Mutating a nanobody against a bacterial CdiA-CT RNase A domain

The target was a CdiA-CT RNase A domain-containing protein from Enterobacterales: MKIWGHAIRGHVGKINAQLLARFEADPKIRASSTFTDMKTADWAIGNGVAANQDKISAFMAGSDTRIILNYESSTNIGRVIYKGQTKSIDSNKVVIVIDKDPLMPNGYRIQTAYPR

The starting binder was a nanobody, numbered sequentially along its chain: EVQLQESGGGLVQAGGSLRLSCAASGSGFRIVRMGWYRQAPGKQREVVAVIWNTGTTGYVDSVKGRFTISRDNAKNTVYLQMNSLKPEDTAVYYCNVLIVKRGLNQEWGKGTLVTVSS

Folding the sequences together gives this model.
């Protein structure tokens, strides 16, 4: 499991019932999503970070403490249920939230990531 | 390219002090964080202390209150003041820099040995 596995665990390998339950647990969310499995999540996040290296470099040189990155995969990587719907749709889009973390090797950590 | 020159290691008795220095030279990059890692025999390399270009510092819990990291931006030099040294601080200490060139990269010094005897 990659170093971000615990941070993204709530968005990995979930079934539709689990995704629907999140809307009741947090009425503010507009979507509930899951990566297909941890292998897919690791691959998608790794590629998303690689594709966003210029943004991450600028972020690390600046003063902001959080950046939100987007990545569009060539293949589906998970499923999303939108508020008001009961069926999931496939997704190839990933949101990656990165926080600065002074002691991490690269100076940042994946705070969370999920399909959108 | 960045080049790192470490100094200040050696043998010291428990309770003593050492000051490590690491000078970074070269061009074509921006240093966003400097710091020190250490590796004791049979253990994984671990972070000790870091200092960011903003002045923000971080320390591993085992050295808080005993070690102080600082930098001289004019010289691109980072210092680690190590006080109240313990035998468990014995390790090779590595200078590390996080730089931006064409992306975010780490660069490592060759290490300096610190031995703390009782």
């Amino acid at each position: 499991m990659k170093i971000w596995g615990h941070a993204i665990r709530g968005h990995v390998g979930k079934i539709n019932a689990q995704l629907l339950a999140r809307f009741e647990a947090d009425p503010k969310i507009r979507a509930s999503s899951t990566f297909t499995d941890m292998k897919t999540a690791d691959w998608a996040i790794g590629n998303g970070v690689a594709a966003n290296q210029d943004k991450i470099s600028a972020f690390m040189a600046g003063s902001d403490t959080r950046i939100i990155l987007n990545y569009e995969s060539s293949t589906n990587i998970g499923r999303v249920i939108y508020k008001g719907q009961t069926k999931s749709i496939d997704s190839n889009k990933v949101v990656i939230v990165i926080d600065k973390d002074p002691l991490m090797p690269n100076g940042y950590r994946i705070q969370t990531a999920y399909p959108r | 390219e960045v080049q790192l020159q470490e100094s200040g290691g050696g043998l010291v008795q428990a309770g003593g002090s050492l000051r490590l220095s690491c000078a970074a030279s070269g061009s074509g990059f921006r240093i966003v964080r400097m710091g020190w890692y250490r590796q004791a025999p049979g253990k994984q390399r671990e972070v000790v202390a870091v200092i960011w270009n903003t002045g923000t510092t971080g320390y591993v819990d085992s050295v808080k209150g005993r070690f102080t990291i600082s930098r001289d931006n004019a010289k691109n030099t980072v210092y680690l003041q190590m006080n109240s040294l313990k035998p468990e601080d014995t390790a090779v200490y590595y200078c590390n820099v996080l730089i931006v060139k064409r992306g975010l990269n780490q660069e490592w010094g060759k290490g300096t040995l610190v031995t703390v005897s009782s």

The site comprised a helical stretch of the target from Q53 to A61, the adjoining G62 and S63, and a loop from P102 to G107, flanked by strand residues K100 and Y108. All structures and binding effects here were computed, not measured. Each mutant was compared with the parent, the best design up to that point.

1. V32L lengthened a CDR1 side chain that rested on the target's A61. Predicted affinity after V32L stood above the parent's. The leucine reached target M60 as well as A61, and that extra hydrophobic contact probably helped. Nearby, a hydrogen bond to the backbone of target P102 passed from the binder's R33 to its W52. This mutant became the parent.

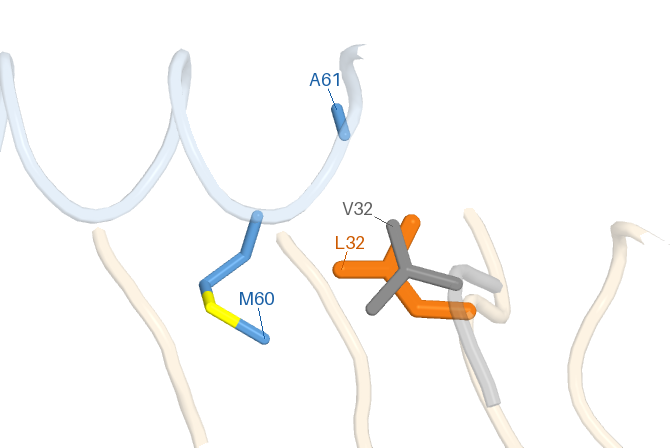
V32L beside target M60 and A61, with the old side chain gray, the new one orange and target residues blue. Here and below, any dashes link polar atoms that lie close in one sampled model; the text counts only contacts that most of the models share.

2. R30Y changed a CDR1 residue that grazed target A61, and Q106L replaced a CDR3 glutamine that lay against target P105 and hydrogen-bonded to its backbone. Predicted affinity for this mutant went down, and no reliable pose emerged. Leucine's side chain cannot make such a bond, a plausible cost, though R30Y may have contributed.

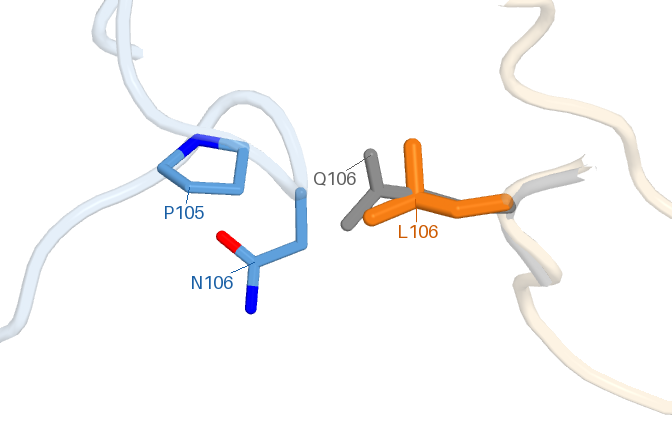
Q106L beside target P105 and N106.

3. L98I and L104F were both in CDR3, where L98 touched the target's N106 and L104 sat against its S57, M60 and Y108. With the pair in place, predicted binding fell sharply. The complex could not be modelled with confidence. Both residues stayed hydrophobic, so shape may have been the trouble, at either position.

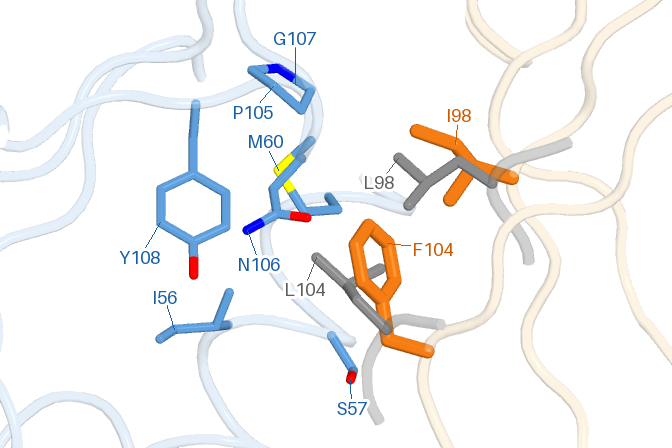
L104F and L98I amid target S57, M60, N106 and Y108.

4. L32I rearranged the side chain on target M60 and A61, while G103A added a methyl group where CDR3 brushed target S57. With these mutations, the binder was predicted to hold the target about as tightly. Isoleucine kept leucine's partners, and alanine met target Q53 without evident benefit. The parent was retained.

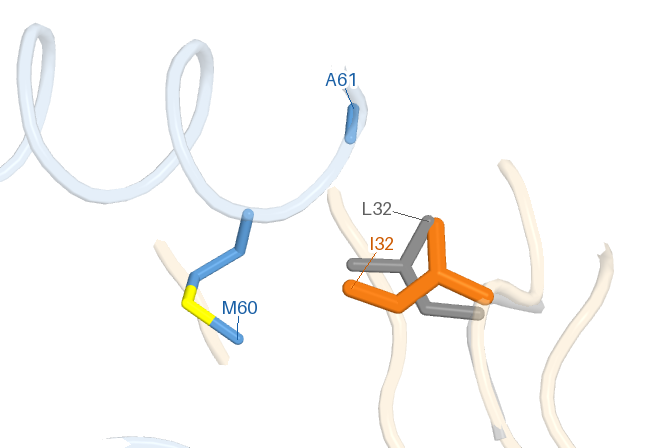
L32I beside target M60 and A61.

5. G103E and L104K put charges into CDR3, replacing the glycine near target S57 and the leucine on S57, M60 and Y108. The computed verdict was a loss. Neither new residue held a steady contact, and the pose shifted, pulling the binder's L32 off target M60 and A61. A charge probably suited the leucine's largely nonpolar seat poorly, although the mutations were not separated.

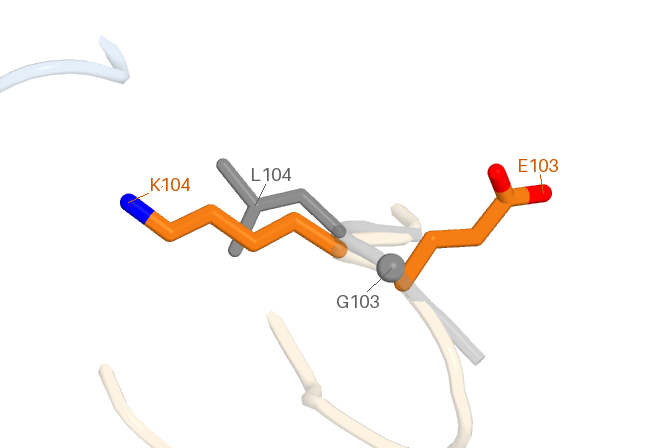
L104K and G103E, with the old binder laid onto the new pose and no target residue close enough to draw.

6. The binder was next altered by R33L and L104N. Its CDR1 arginine had hydrogen-bonded to the backbone of target M104 and P105, and its leucine had lain on S57, M60 and Y108. Its predicted grip was greatly loosened, and no dependable pose was found. Removing a hydrogen-bond donor or making a hydrophobic contact polar could each have been responsible.

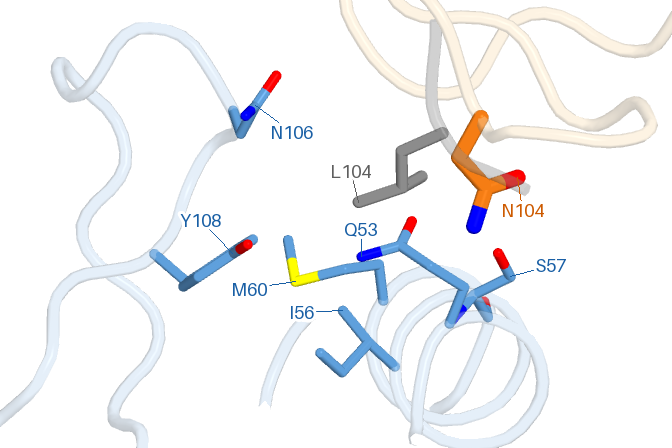
L104N, laid onto the parent's pose, near target S57, M60 and Y108.

7. W52L shrank a CDR2 tryptophan that covered target M60, P102 and G107 and bonded to the P102 backbone. Q106N shortened the glutamine bonded to the backbone of target P105. Predicted affinity after both stood above the parent's. L52 touched only P102, while the asparagine kept the P105 bond and added one to the target's own N106. The binder's R33 regained its bond to P102, perhaps because the smaller residue at 52 left room. Both mutations were carried forward.

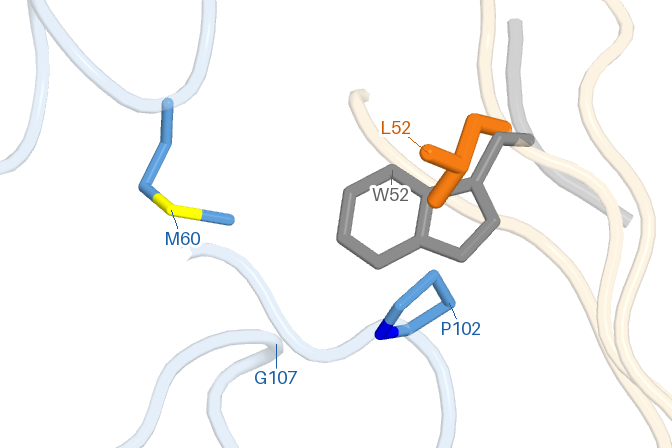
W52L beside target M60, P102 and G107.

8. V50I and G58R enlarged CDR2 residues: the valine lay on target P102 and L103, and the glycine just reached L103. Predicted affinity for this mutant went far down, with no trustworthy pose. Crowding against the target loop was a possible cause, from either side chain.

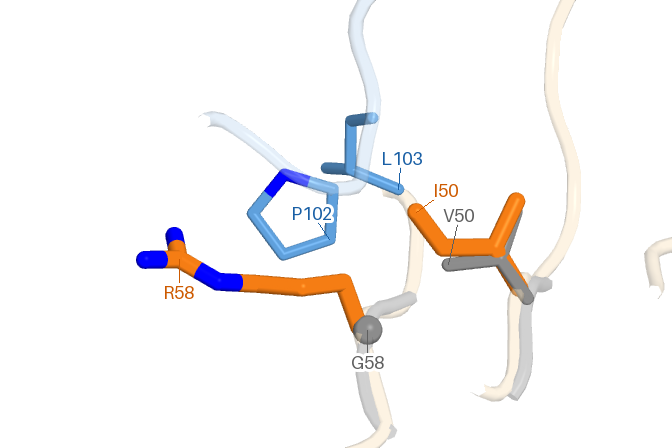
V50I and G58R, laid onto the parent's pose, near target P102 and L103.

9. L32V restored the original valine at the position touching target M60 and A61, and I99V trimmed a CDR3 residue with no steady target contact. With both in place, predicted binding rose. Valine now reached both M60 and A61, so leucine's extra length was apparently no longer needed. In CDR2, N53 gained a hydrogen bond to the backbone of target A61, and T54 settled on target S63. V99 still made no lasting contact, so any effect it had was presumably indirect. This mutant became the parent.

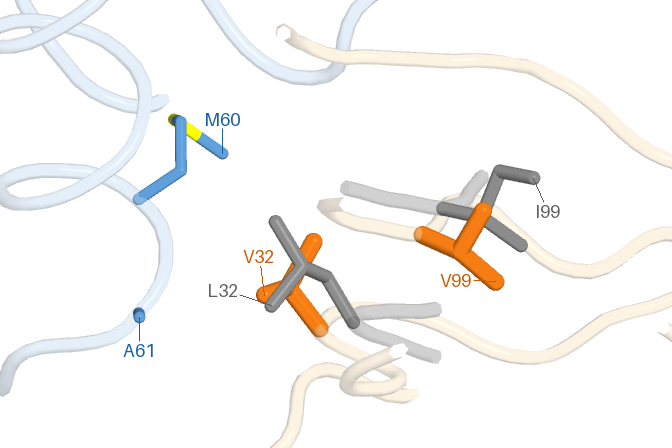
L32V and I99V, shown with target M60 and A61.

10. R102G removed a CDR3 side chain that had no stable partner on the target. With R102G, the binder appeared in the model to bind about as tightly. The glycine only skimmed target S57, and the arginine had seemingly contributed little. The parent stayed.

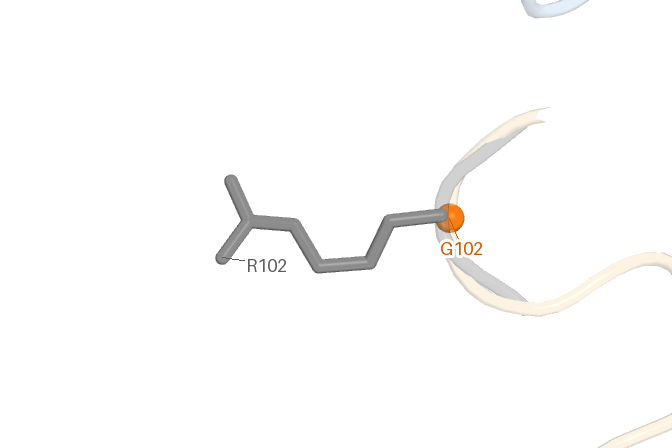
R102G, with no target residue close enough to draw.

11. L52W returned tryptophan to the position on target P102, and L104I reshaped the leucine on target M60 and Y108. The computed verdict was a large loss. Tryptophan recovered M60 and G107, and isoleucine added target I56, while the binder's V50 left P102 and its T54 left S63. Broader contact at the mutated positions was therefore no guarantee. Earlier parents had tolerated tryptophan, which cast some suspicion on isoleucine's branching without settling the matter.

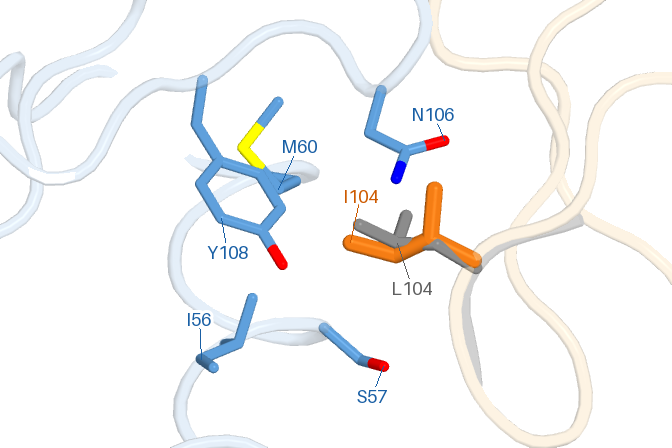
L104I among target I56, M60 and Y108.

12. The binder was altered by L98Q and V100T, placing polar groups where CDR3 met the target's N106 and S57, respectively. Its modelled grip was much loosened. Both residues kept their partners, and Q98 even hydrogen-bonded to the backbone of target N106, but the binder's N106 lost its bond to target P105. The new bond may not have repaid that loss and the cost of stripping water from polar groups.

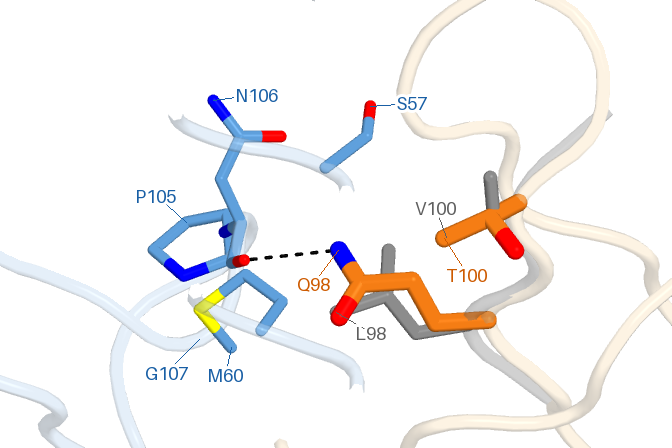
L98Q and V100T near target S57, P105 and N106.

13. N53I replaced the asparagine bonded to the backbone of target A61, and L104D made the residue on target M60 and Y108 acidic. Predicted affinity after these mutations stood far below the parent's. Isoleucine only brushed target M60, A61 and G62, and aspartate made no steady contact. A hydrogen bond and a hydrophobic contact had gone together, and both losses probably mattered.

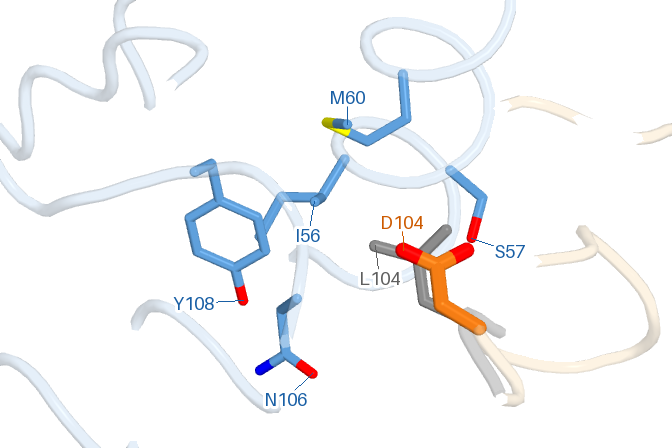
L104D near target I56, M60 and Y108.

14. T57K added a positive charge at a CDR2 position with no consistent target contact. Predicted affinity for the T57K mutant stayed about the same. Lysine found no partner either, which likely explained the indifference, and the mutation was not kept.

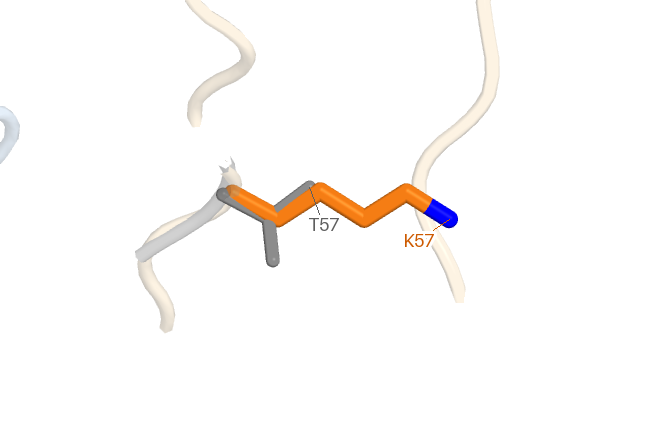
T57K, with no target residue close enough to draw.

15. N106Q restored the longer amide at the binder position bonded to the backbone of target P105. With N106Q in place, predicted binding stayed roughly level, and the parent was retained. Glutamine made the same bond, so either amide seemed to serve. That pointed to W52L as the likelier source of the gain in mutant 7, although the background had since changed.

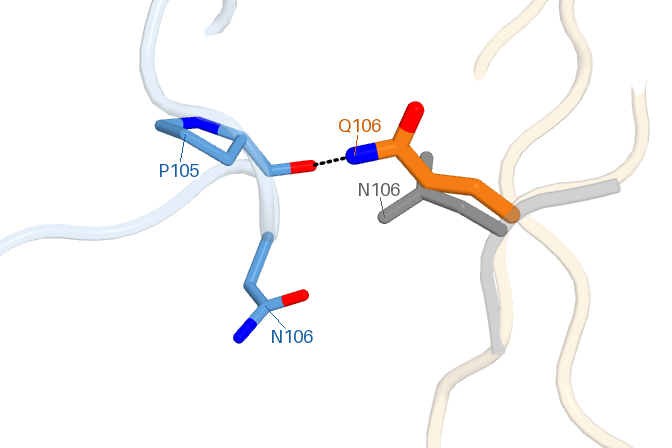
N106Q beside target P105 and N106.

16. V50Q made the residue on target P102 polar, and L104Y put an aromatic ring at the position on target M60 and Y108. With these, the binder was predicted to bind far less tightly, and its pose was uncertain. Both new side chains were larger and more polar, and either may have fitted badly.

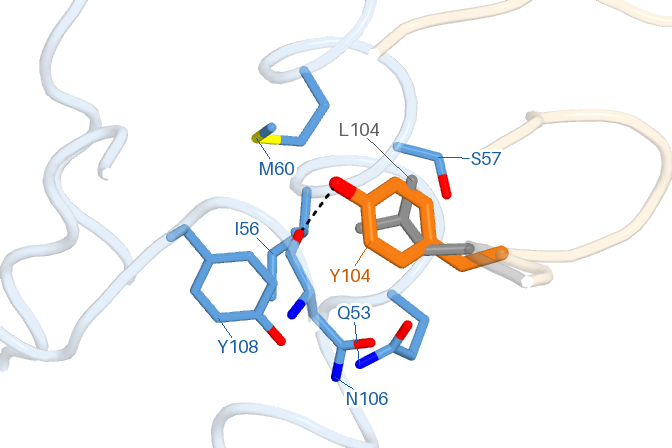
L104Y, laid onto the parent's pose, near target M60 and Y108.

17. The binder was altered by N106F, exchanging the amide bonded to the backbone of target P105 for a nonpolar ring. Its predicted grip was loosened. Phenylalanine lay against P105 but could not supply the hydrogen bond, and new contacts elsewhere on target P102 and L103 did not compensate. This lone mutation suggested that the bond mattered, consistent with Q106L earlier.

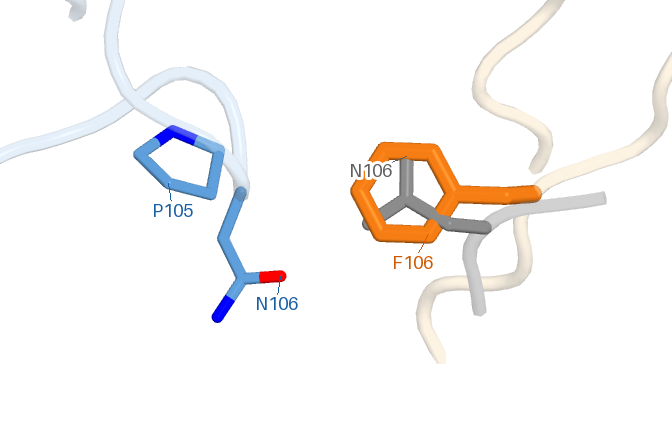
N106F beside target P105 and N106.

The best design overall was mutant 9, which differed from the start by W52L, I99V and Q106N. Its predicted binding was far better than the starting design's, with moderate confidence in the modelled interface.

Its sequence was: EVQLQESGGGLVQAGGSLRLSCAASGSGFRIVRMGWYRQAPGKQREVVAVILNTGTTGYVDSVKGRFTISRDNAKNTVYLQMNSLKPEDTAVYYCNVLVVKRGLNNEWGKGTLVTVSS

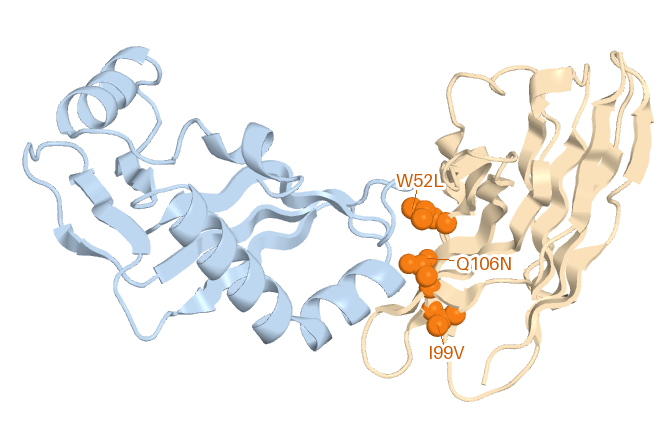
The final complex, with the target pale blue, the binder pale orange and side chains that differ from the start as orange spheres.

For this target, the predictions favored modest hydrophobic side chains combined with hydrogen bonds to exposed backbone. On the helical side, binder position 32 accepted valine, leucine or isoleucine against target M60 and A61, with V100 on target S57 and L104 on M60 and Y108. Every mutant that replaced L104 fared worse, though each carried a second mutation. Along the target loop, the binder's V47 met L103, its V50 and L52 met P102, and its L98 met N106.

The favored polar contacts came from the binder's R33 to the backbone of target P102, M104 and P105, from its N53 to that of A61, and from asparagine or glutamine at its position 106 to that of P105. Binder positions 57 and 102 seemed to matter little. The predictions argued against a nonpolar residue at binder position 106 and, less directly, against losing R33 or N53, crowding the target loop from CDR2, or making the hydrophobic CDR3 contacts polar or charged.